Designing a nanobody against a PilZ domain protein

A histidine, the only one at the site, sits on a helical stretch lined with leucines and charged side chains, beside a group of strands and loops. This surface belongs to a PilZ domain-containing protein from unclassified Elusimicrobiota. All structures and outcomes here are computed, and none has been confirmed by experiment.

Target sequence: MSPSRDKEYLPVSIRISMEESPFWGRIMAISPEKVELLSQFEFKKDKMLALEFELCGEKLEDIRGVVAAVLKDACGYFHYSLNLSDHNQQKALLEKILRLTAKT

Starting nanobody: EVQLVESGGGLVQAGGSLRLFCAASGFTFDRPDMAWLRQAPGKRREWVALILRSGTIDYADSVKDRFTISRDNAKNTVSLQMNSLKPEDTAIYFCARVGYLLGVLWGQGTQVTVSS

Predicted starting complex, target first:
Amino acid sequence: MSPSRDKEYLPVSIRISMEESPFWGRIMAISPEKVELLSQFEFKKDKMLALEFELCGEKLEDIRGVVAAVLKDACGYFHYSLNLSDHNQQKALLEKILRLTAKT
Amino acid sequence: EVQLVESGGGLVQAGGSLRLFCAASGFTFDRPDMAWLRQAPGKRREWVALILRSGTIDYADSVKDRFTISRDNAKNTVSLQMNSLKPEDTAIYFCARVGYLLGVLWGQGTQVTVSS
Repeated sequence: MSPSRDKEYLPVSIRISMEESPFWGRIMAISPEKVELLSQFEFKKDKMLALEFELCGEKLEDIRGVVAAVLKDACGYFHYSLNLSDHNQQKALLEKILRLTAKT
Repeated sequence: EVQLVESGGGLVQAGGSLRLFCAASGFTFDRPDMAWLRQAPGKRREWVALILRSGTIDYADSVKDRFTISRDNAKNTVSLQMNSLKPEDTAIYFCARVGYLLGVLWGQGTQVTVSS
């Protein structure tokens, strides 16, 4: 039942401002409206995060999501649910996901 | 065992209608993001219609106002009502979960053939 999420993830760069170095994390699941994120760094609920990651060889930048939920696990990692808020970015991401789905 | 099974395809004359069904087995729909895709002979697979967990619905331009996607969470089904069918709608139709790192899952597809 439980998938091997620690073996299947996308590395992600997480930015909260242009003046700070980005943080590191792991994307554990992506859908057009939501991203599940794992990180050792603490971000508070309602914080806007800008994500940079590579999806099947294509770089996606400045994908904006708002922290909707956060849970800290026993190992000290934070599990986040991010709601993607920009409709144009949702549509672009959806098209990439559907294209990847169509390649199989 | 988790499966998506498409049904409802067949042969229909241009201008006719068909309703496709996508049934899930081995799990309940927990309001997943779902889509219908199609593949015509010699063509790339293309998306046709989608329904997101939020209730957002969208269609490919070529099928807008002719096709309607809907979901029945109680029956674990997603359906595609296809009206005013054209020969260019001829394809194998697949339903799929929309997402990445979710384990992309779709069925064997159901053939739709529209004759002139």

Numbering is sequential along each chain. Mutations are always in the binder, and each design is built on and compared with the current lead.

Is binding better after D58→Y + Y100→P? Prediction: better, yes. The starting nanobody has no reliable placement, but this one settles on the target. In CDR2, Y58 hydrogen-bonds to target Q90 and rests against L94. In CDR3, P100 lies on target A29 and makes a backbone hydrogen bond with I30. Either mutation could be responsible, and both enter the current lead.

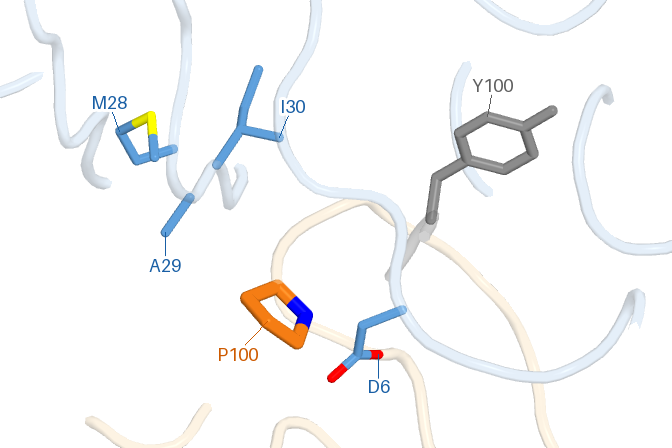
Y100→P near target M28, A29 and I30, with the old side chain gray, the new one orange and target residues blue. These views use one predicted model apiece and draw its polar contacts as dashes; the text goes by what most predictions agree on, which may be fewer bonds.

Does the G99→S variant lose affinity for the target? Prediction: yes, a great deal, and it has no dependable pose. G99 makes no lasting target contact, so contacts offer no explanation. CDR3 may need glycine's flexibility or small size here.

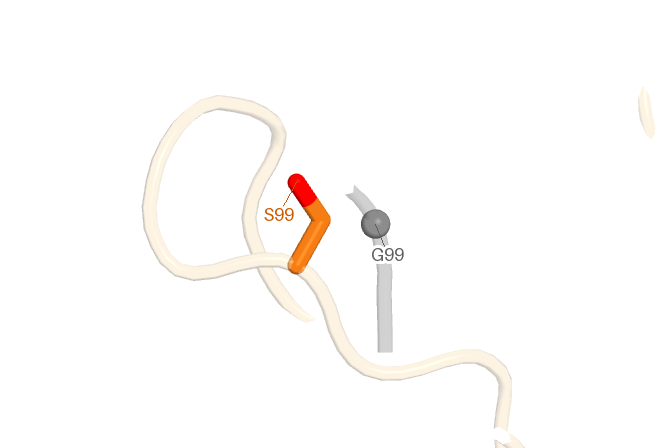
G99→S, with no target residue close enough to draw.

Would you expect I57→T + L101→Y to destabilise the complex? Prediction: yes, severely, leaving its arrangement uncertain. I57 in CDR2 has no regular target partner, whereas L101 in CDR3 nestles among target K7, E8, Y9, L10, I27 and M28. That makes L101 the likelier culprit, though this pair cannot establish it.

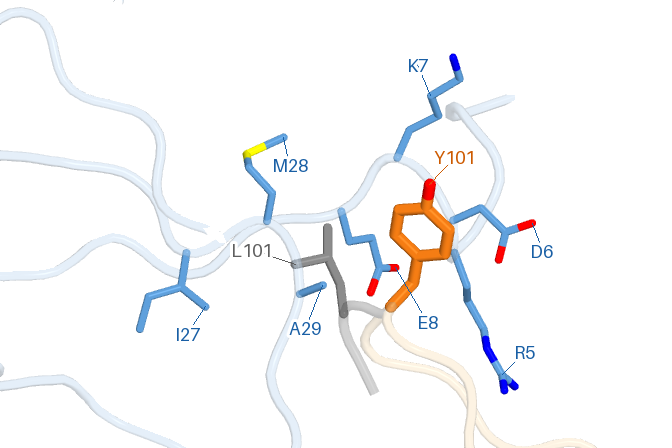
L101→Y near target K7, E8, I27 and M28.

Is binding better after L101→Q? Prediction: no, it's far worse, with no settled placement. Glutamine is close to leucine in size, but its polar amide probably suits the greasy side chains of target L10, I27 and M28 poorly.

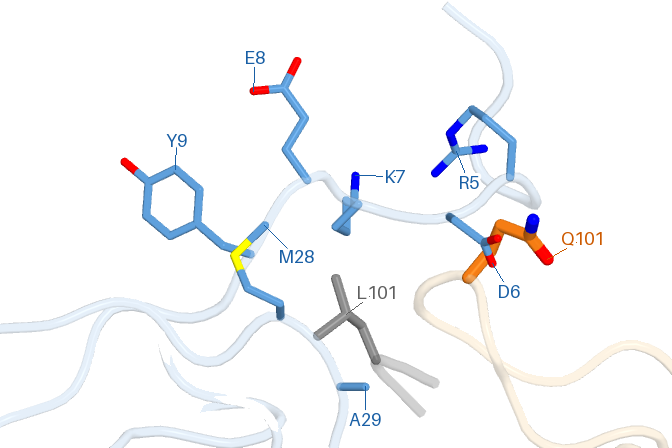
L101→Q overlaid on the lead's pose, near target E8, Y9 and M28.

Does the L50→N variant lose affinity? Prediction: yes, heavily, and the binder cannot be placed reliably. L50 in CDR2 leans on L94 of the target helix, a nonpolar contact that a polar asparagine is unlikely to replace.

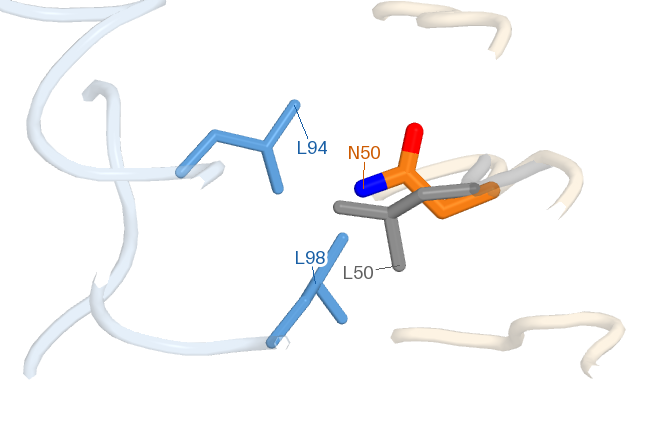
L50→N overlaid on the lead's pose, near target L94 and L98.

Would you expect L101→Y alone to destabilise the complex? Prediction: yes, greatly, with no convincing pose. Tyrosine is therefore harmful even without I57→T. Its long, rigid ring may not fit where leucine meets target residues 7 to 10, I27 and M28.

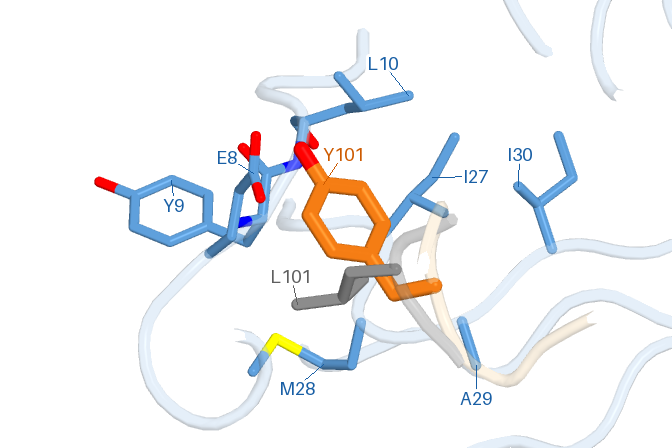
L101→Y near target Y9, L10, I27 and M28.

Is binding better after P100→L + L101→I? Prediction: no, it's much worse, and the placement becomes uncertain. P100's contacts with target A29 and I30 are disturbed along with those of L101. Removing proline's constraint or moving the branch point at 101 could each reshape CDR3.

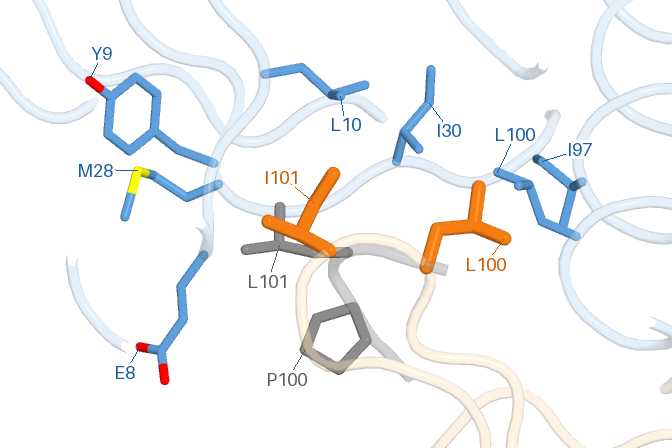
P100→L + L101→I near target Y9, L10, M28 and I30.

Does the M34→A variant lose affinity? Prediction: no, it gains a great deal and becomes the current lead. Neither side chain at this CDR1 position keeps contact with the target, yet the pose shifts. Binder L37 now meets target L98, W47 moves from target L98 to E95, and L52 reaches target Q90. Binder Y58 leaves target L94, and L101 leaves target L10. Position 34 usually faces a nanobody's core, so a smaller residue may let the loops settle differently.

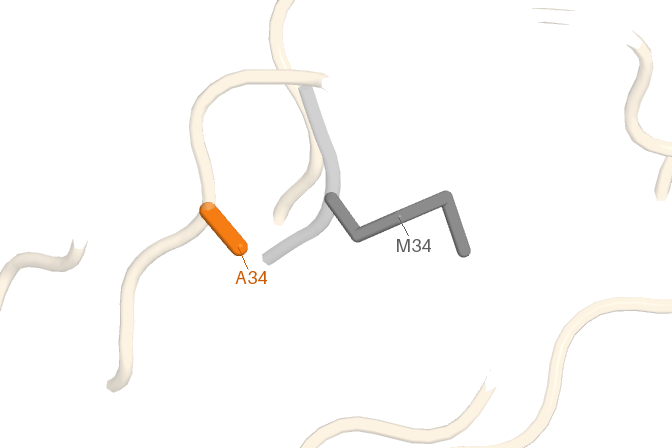
M34→A, with no target residue close enough to draw.

Would you expect T56→R to destabilise the complex? Prediction: no, stability likely stays about the same, and the lead is unchanged. In CDR2, T56 hydrogen-bonds to target E33, while the longer arginine lies against target H87 and hydrogen-bonds there instead. Binder Y58 loses its own bond to H87, and R45 gains one to the target K103 backbone. The exchanges appear to cancel.

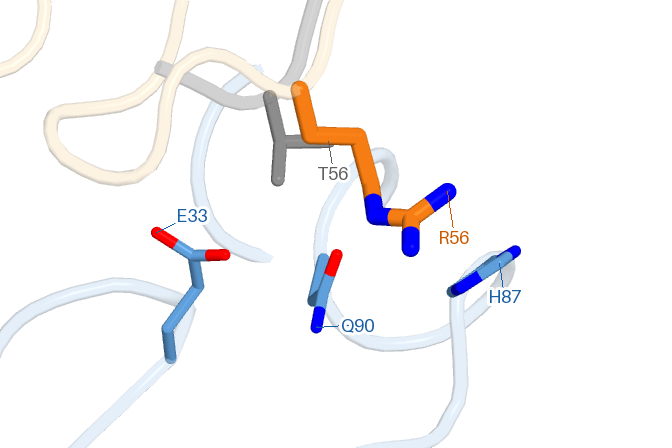
T56→R near target E33, H87 and Q90.

Is binding better after L101→Y in the shifted pose? Prediction: no, it's far worse. Leucine touches target E8, Y9 and M28, but tyrosine lies on A29 instead, and binder L102 loses target F53. The ring seems to displace its neighbour as well.

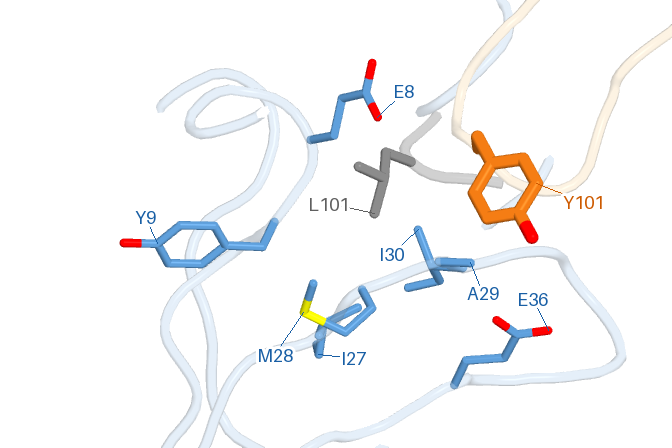
L101→Y near target E8, Y9, M28 and A29.

Does the Y58→D variant lose affinity? Prediction: yes, sharply. Tyrosine hydrogen-bonds to target H87 and Q90 and lies against H87 and K91. Aspartate trades all this for a salt bridge to K91. Binder V104 gains target L98, but T56 loses target E33 and L101 loses target M28. An exposed charge pair apparently cannot replace a ring that both packs and hydrogen-bonds.

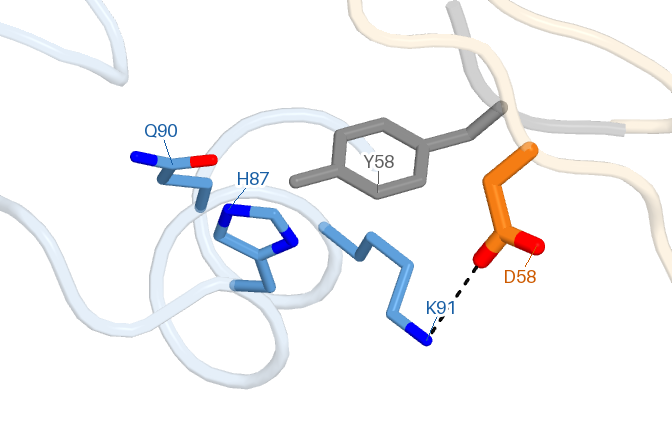
Y58→D near target H87, Q90 and K91.

Would you expect L50→D to destabilise the complex? Prediction: yes, badly, and no trustworthy pose remains. Burying a carboxylate where leucine covers target L94 would probably mean shedding water with nothing in return.

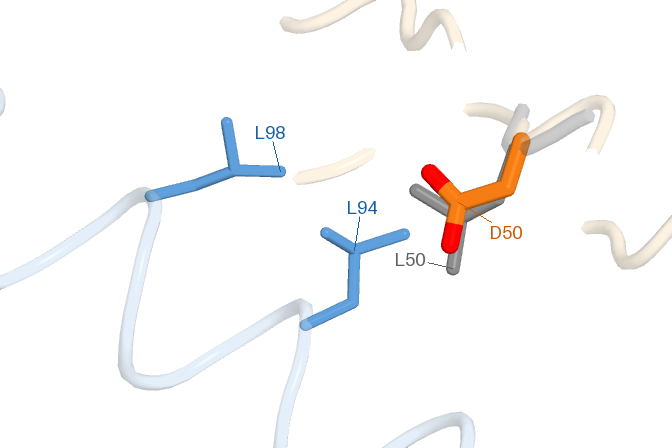
L50→D overlaid on the lead's pose, near target L94 and L98.

Is binding better after T56→R + P100→N? Prediction: better, yes, and both join the current lead. R56 again exchanges target E33 for H87, at the expense of binder Y58's bond to H87. N100 only grazes target I30, giving up proline's backbone bond there and its contact with A29, while binder L101 moves from target M28 to I27. Since T56→R alone is neutral, the gain probably comes from P100→N or the combination, perhaps through a looser CDR3.

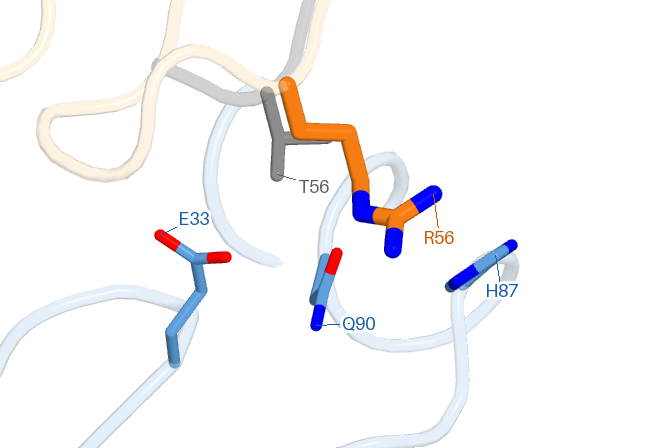
T56→R near target E33, H87 and Q90.

Does the D33→E + L50→N variant lose affinity? Prediction: yes, by a wide margin. In CDR1, glutamate loses aspartate's contact with target P32 and remains near the like charge of target E33. N50 still touches target L94, but with a polar group. New backbone hydrogen bonds form to target E33 and I30, yet binder L101 loses target Y9 and I27, and L102 loses target L55. L50→N is harmful alone on an earlier lead, so D33→E need not be to blame.

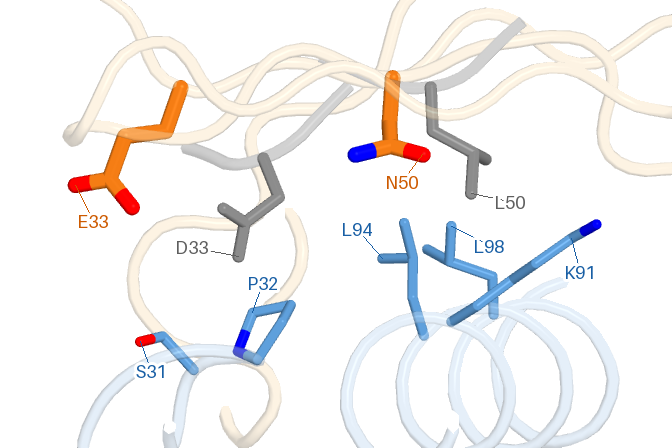
D33→E + L50→N near target P32, K91, L94 and L98.

Would you expect L52→I + L102→Y to destabilise the complex? Prediction: yes, strongly, leaving no clear placement. L52 in CDR2 fits among target P32, E33, Q90 and L94. L102 in CDR3 occupies a hydrophobic hollow formed by target I30, L55, L93 and I97. Tyrosine may overfill it, though isoleucine's different branching at 52 could also contribute.

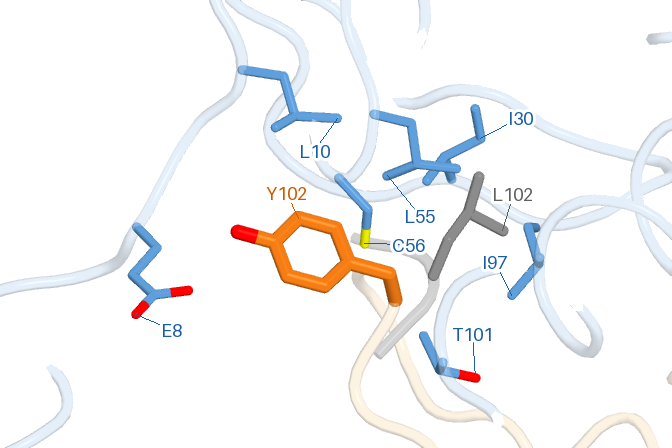
L102→Y near target L10, I30, L55 and I97.

Is binding better after L50→W? Prediction: no, it's much worse. Tryptophan reaches beyond target L94 to P32, I97 and L98, but its neighbours rearrange. Binder W47 moves from target E95 to L98, Y58 moves from target H87 to L94, and V98 loses target L94. The extra bulk seems to disrupt the surrounding fit.

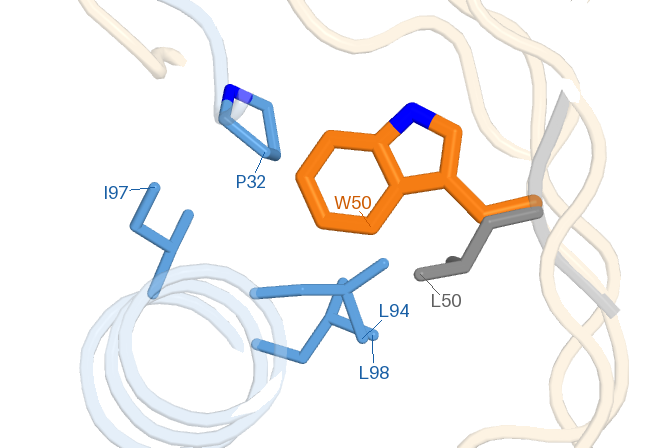
L50→W near target P32, L94, I97 and L98.

Does the L50→M + R53→Q variant lose affinity? Prediction: yes, substantially. Methionine keeps target L94 and adds E95, while position 53 in CDR2 only brushes the target before and after. Binder S54 gains a backbone bond to target E33, but L101 loses target Y9 and I27, and W106 loses its bond to the target T101 backbone. The local contacts do not explain these distant losses, and neither mutation is isolated.

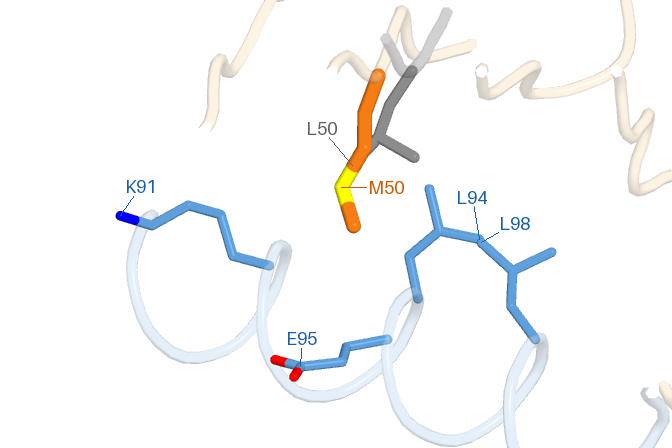
L50→M near target K91, L94, E95 and L98.

Would you expect G99→N + L101→N to destabilise the complex? Prediction: yes, greatly. Position 99 skims target I30 either way. Leucine's packing against target E8, Y9, L10, I27 and A29 gives way to faint contact with M28, A29 and I30, and binder W106 loses a hydrogen bond to target T101. The lost packing is a plausible cause, but replacing glycine may matter too.

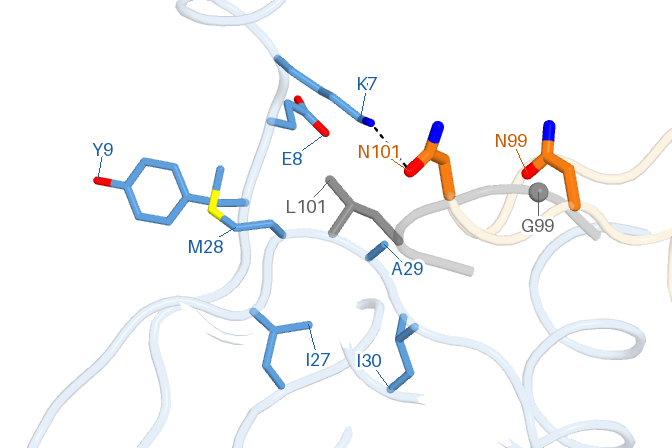
G99→N + L101→N near target Y9, I27, A29 and I30.

The best design overall carries M34→A + T56→R + D58→Y + Y100→N. It is predicted to bind far better than the start, with a confidently modelled interface.

Final nanobody: EVQLVESGGGLVQAGGSLRLFCAASGFTFDRPDAAWLRQAPGKRREWVALILRSGRIYYADSVKDRFTISRDNAKNTVSLQMNSLKPEDTAIYFCARVGNLLGVLWGQGTQVTVSS

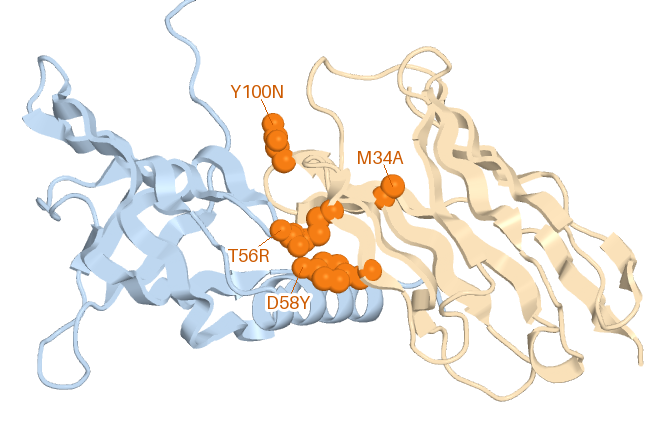
The final complex, with the target pale blue, the binder pale orange and side chains that differ from the start as orange spheres.

What does this target want from a binder? The predictions favor well-fitted hydrophobic side chains: leucine at 101 against target residues 8 to 10, I27 and A29, leucine at 102 in the hollow beside target I30 and I97, and leucines at 50 and 52 over target L94. The evidence is firmest for 50 and 101, since 52 and 102 change only together. Binder L37, V98, V104 and W106 extend the cover along the target helix, though none is tested.

At the polar edge, the predictions favor tyrosine at 58 against target H87, Q90 and K91, and accept threonine or arginine at 56. They also favor alanine at 34 and glycine at 99, apparently for the binder's own shape, and asparagine at 100 alongside R56. They argue against polar or oversized residues at 50 and 101, and against trading the ring at 58 for a salt bridge.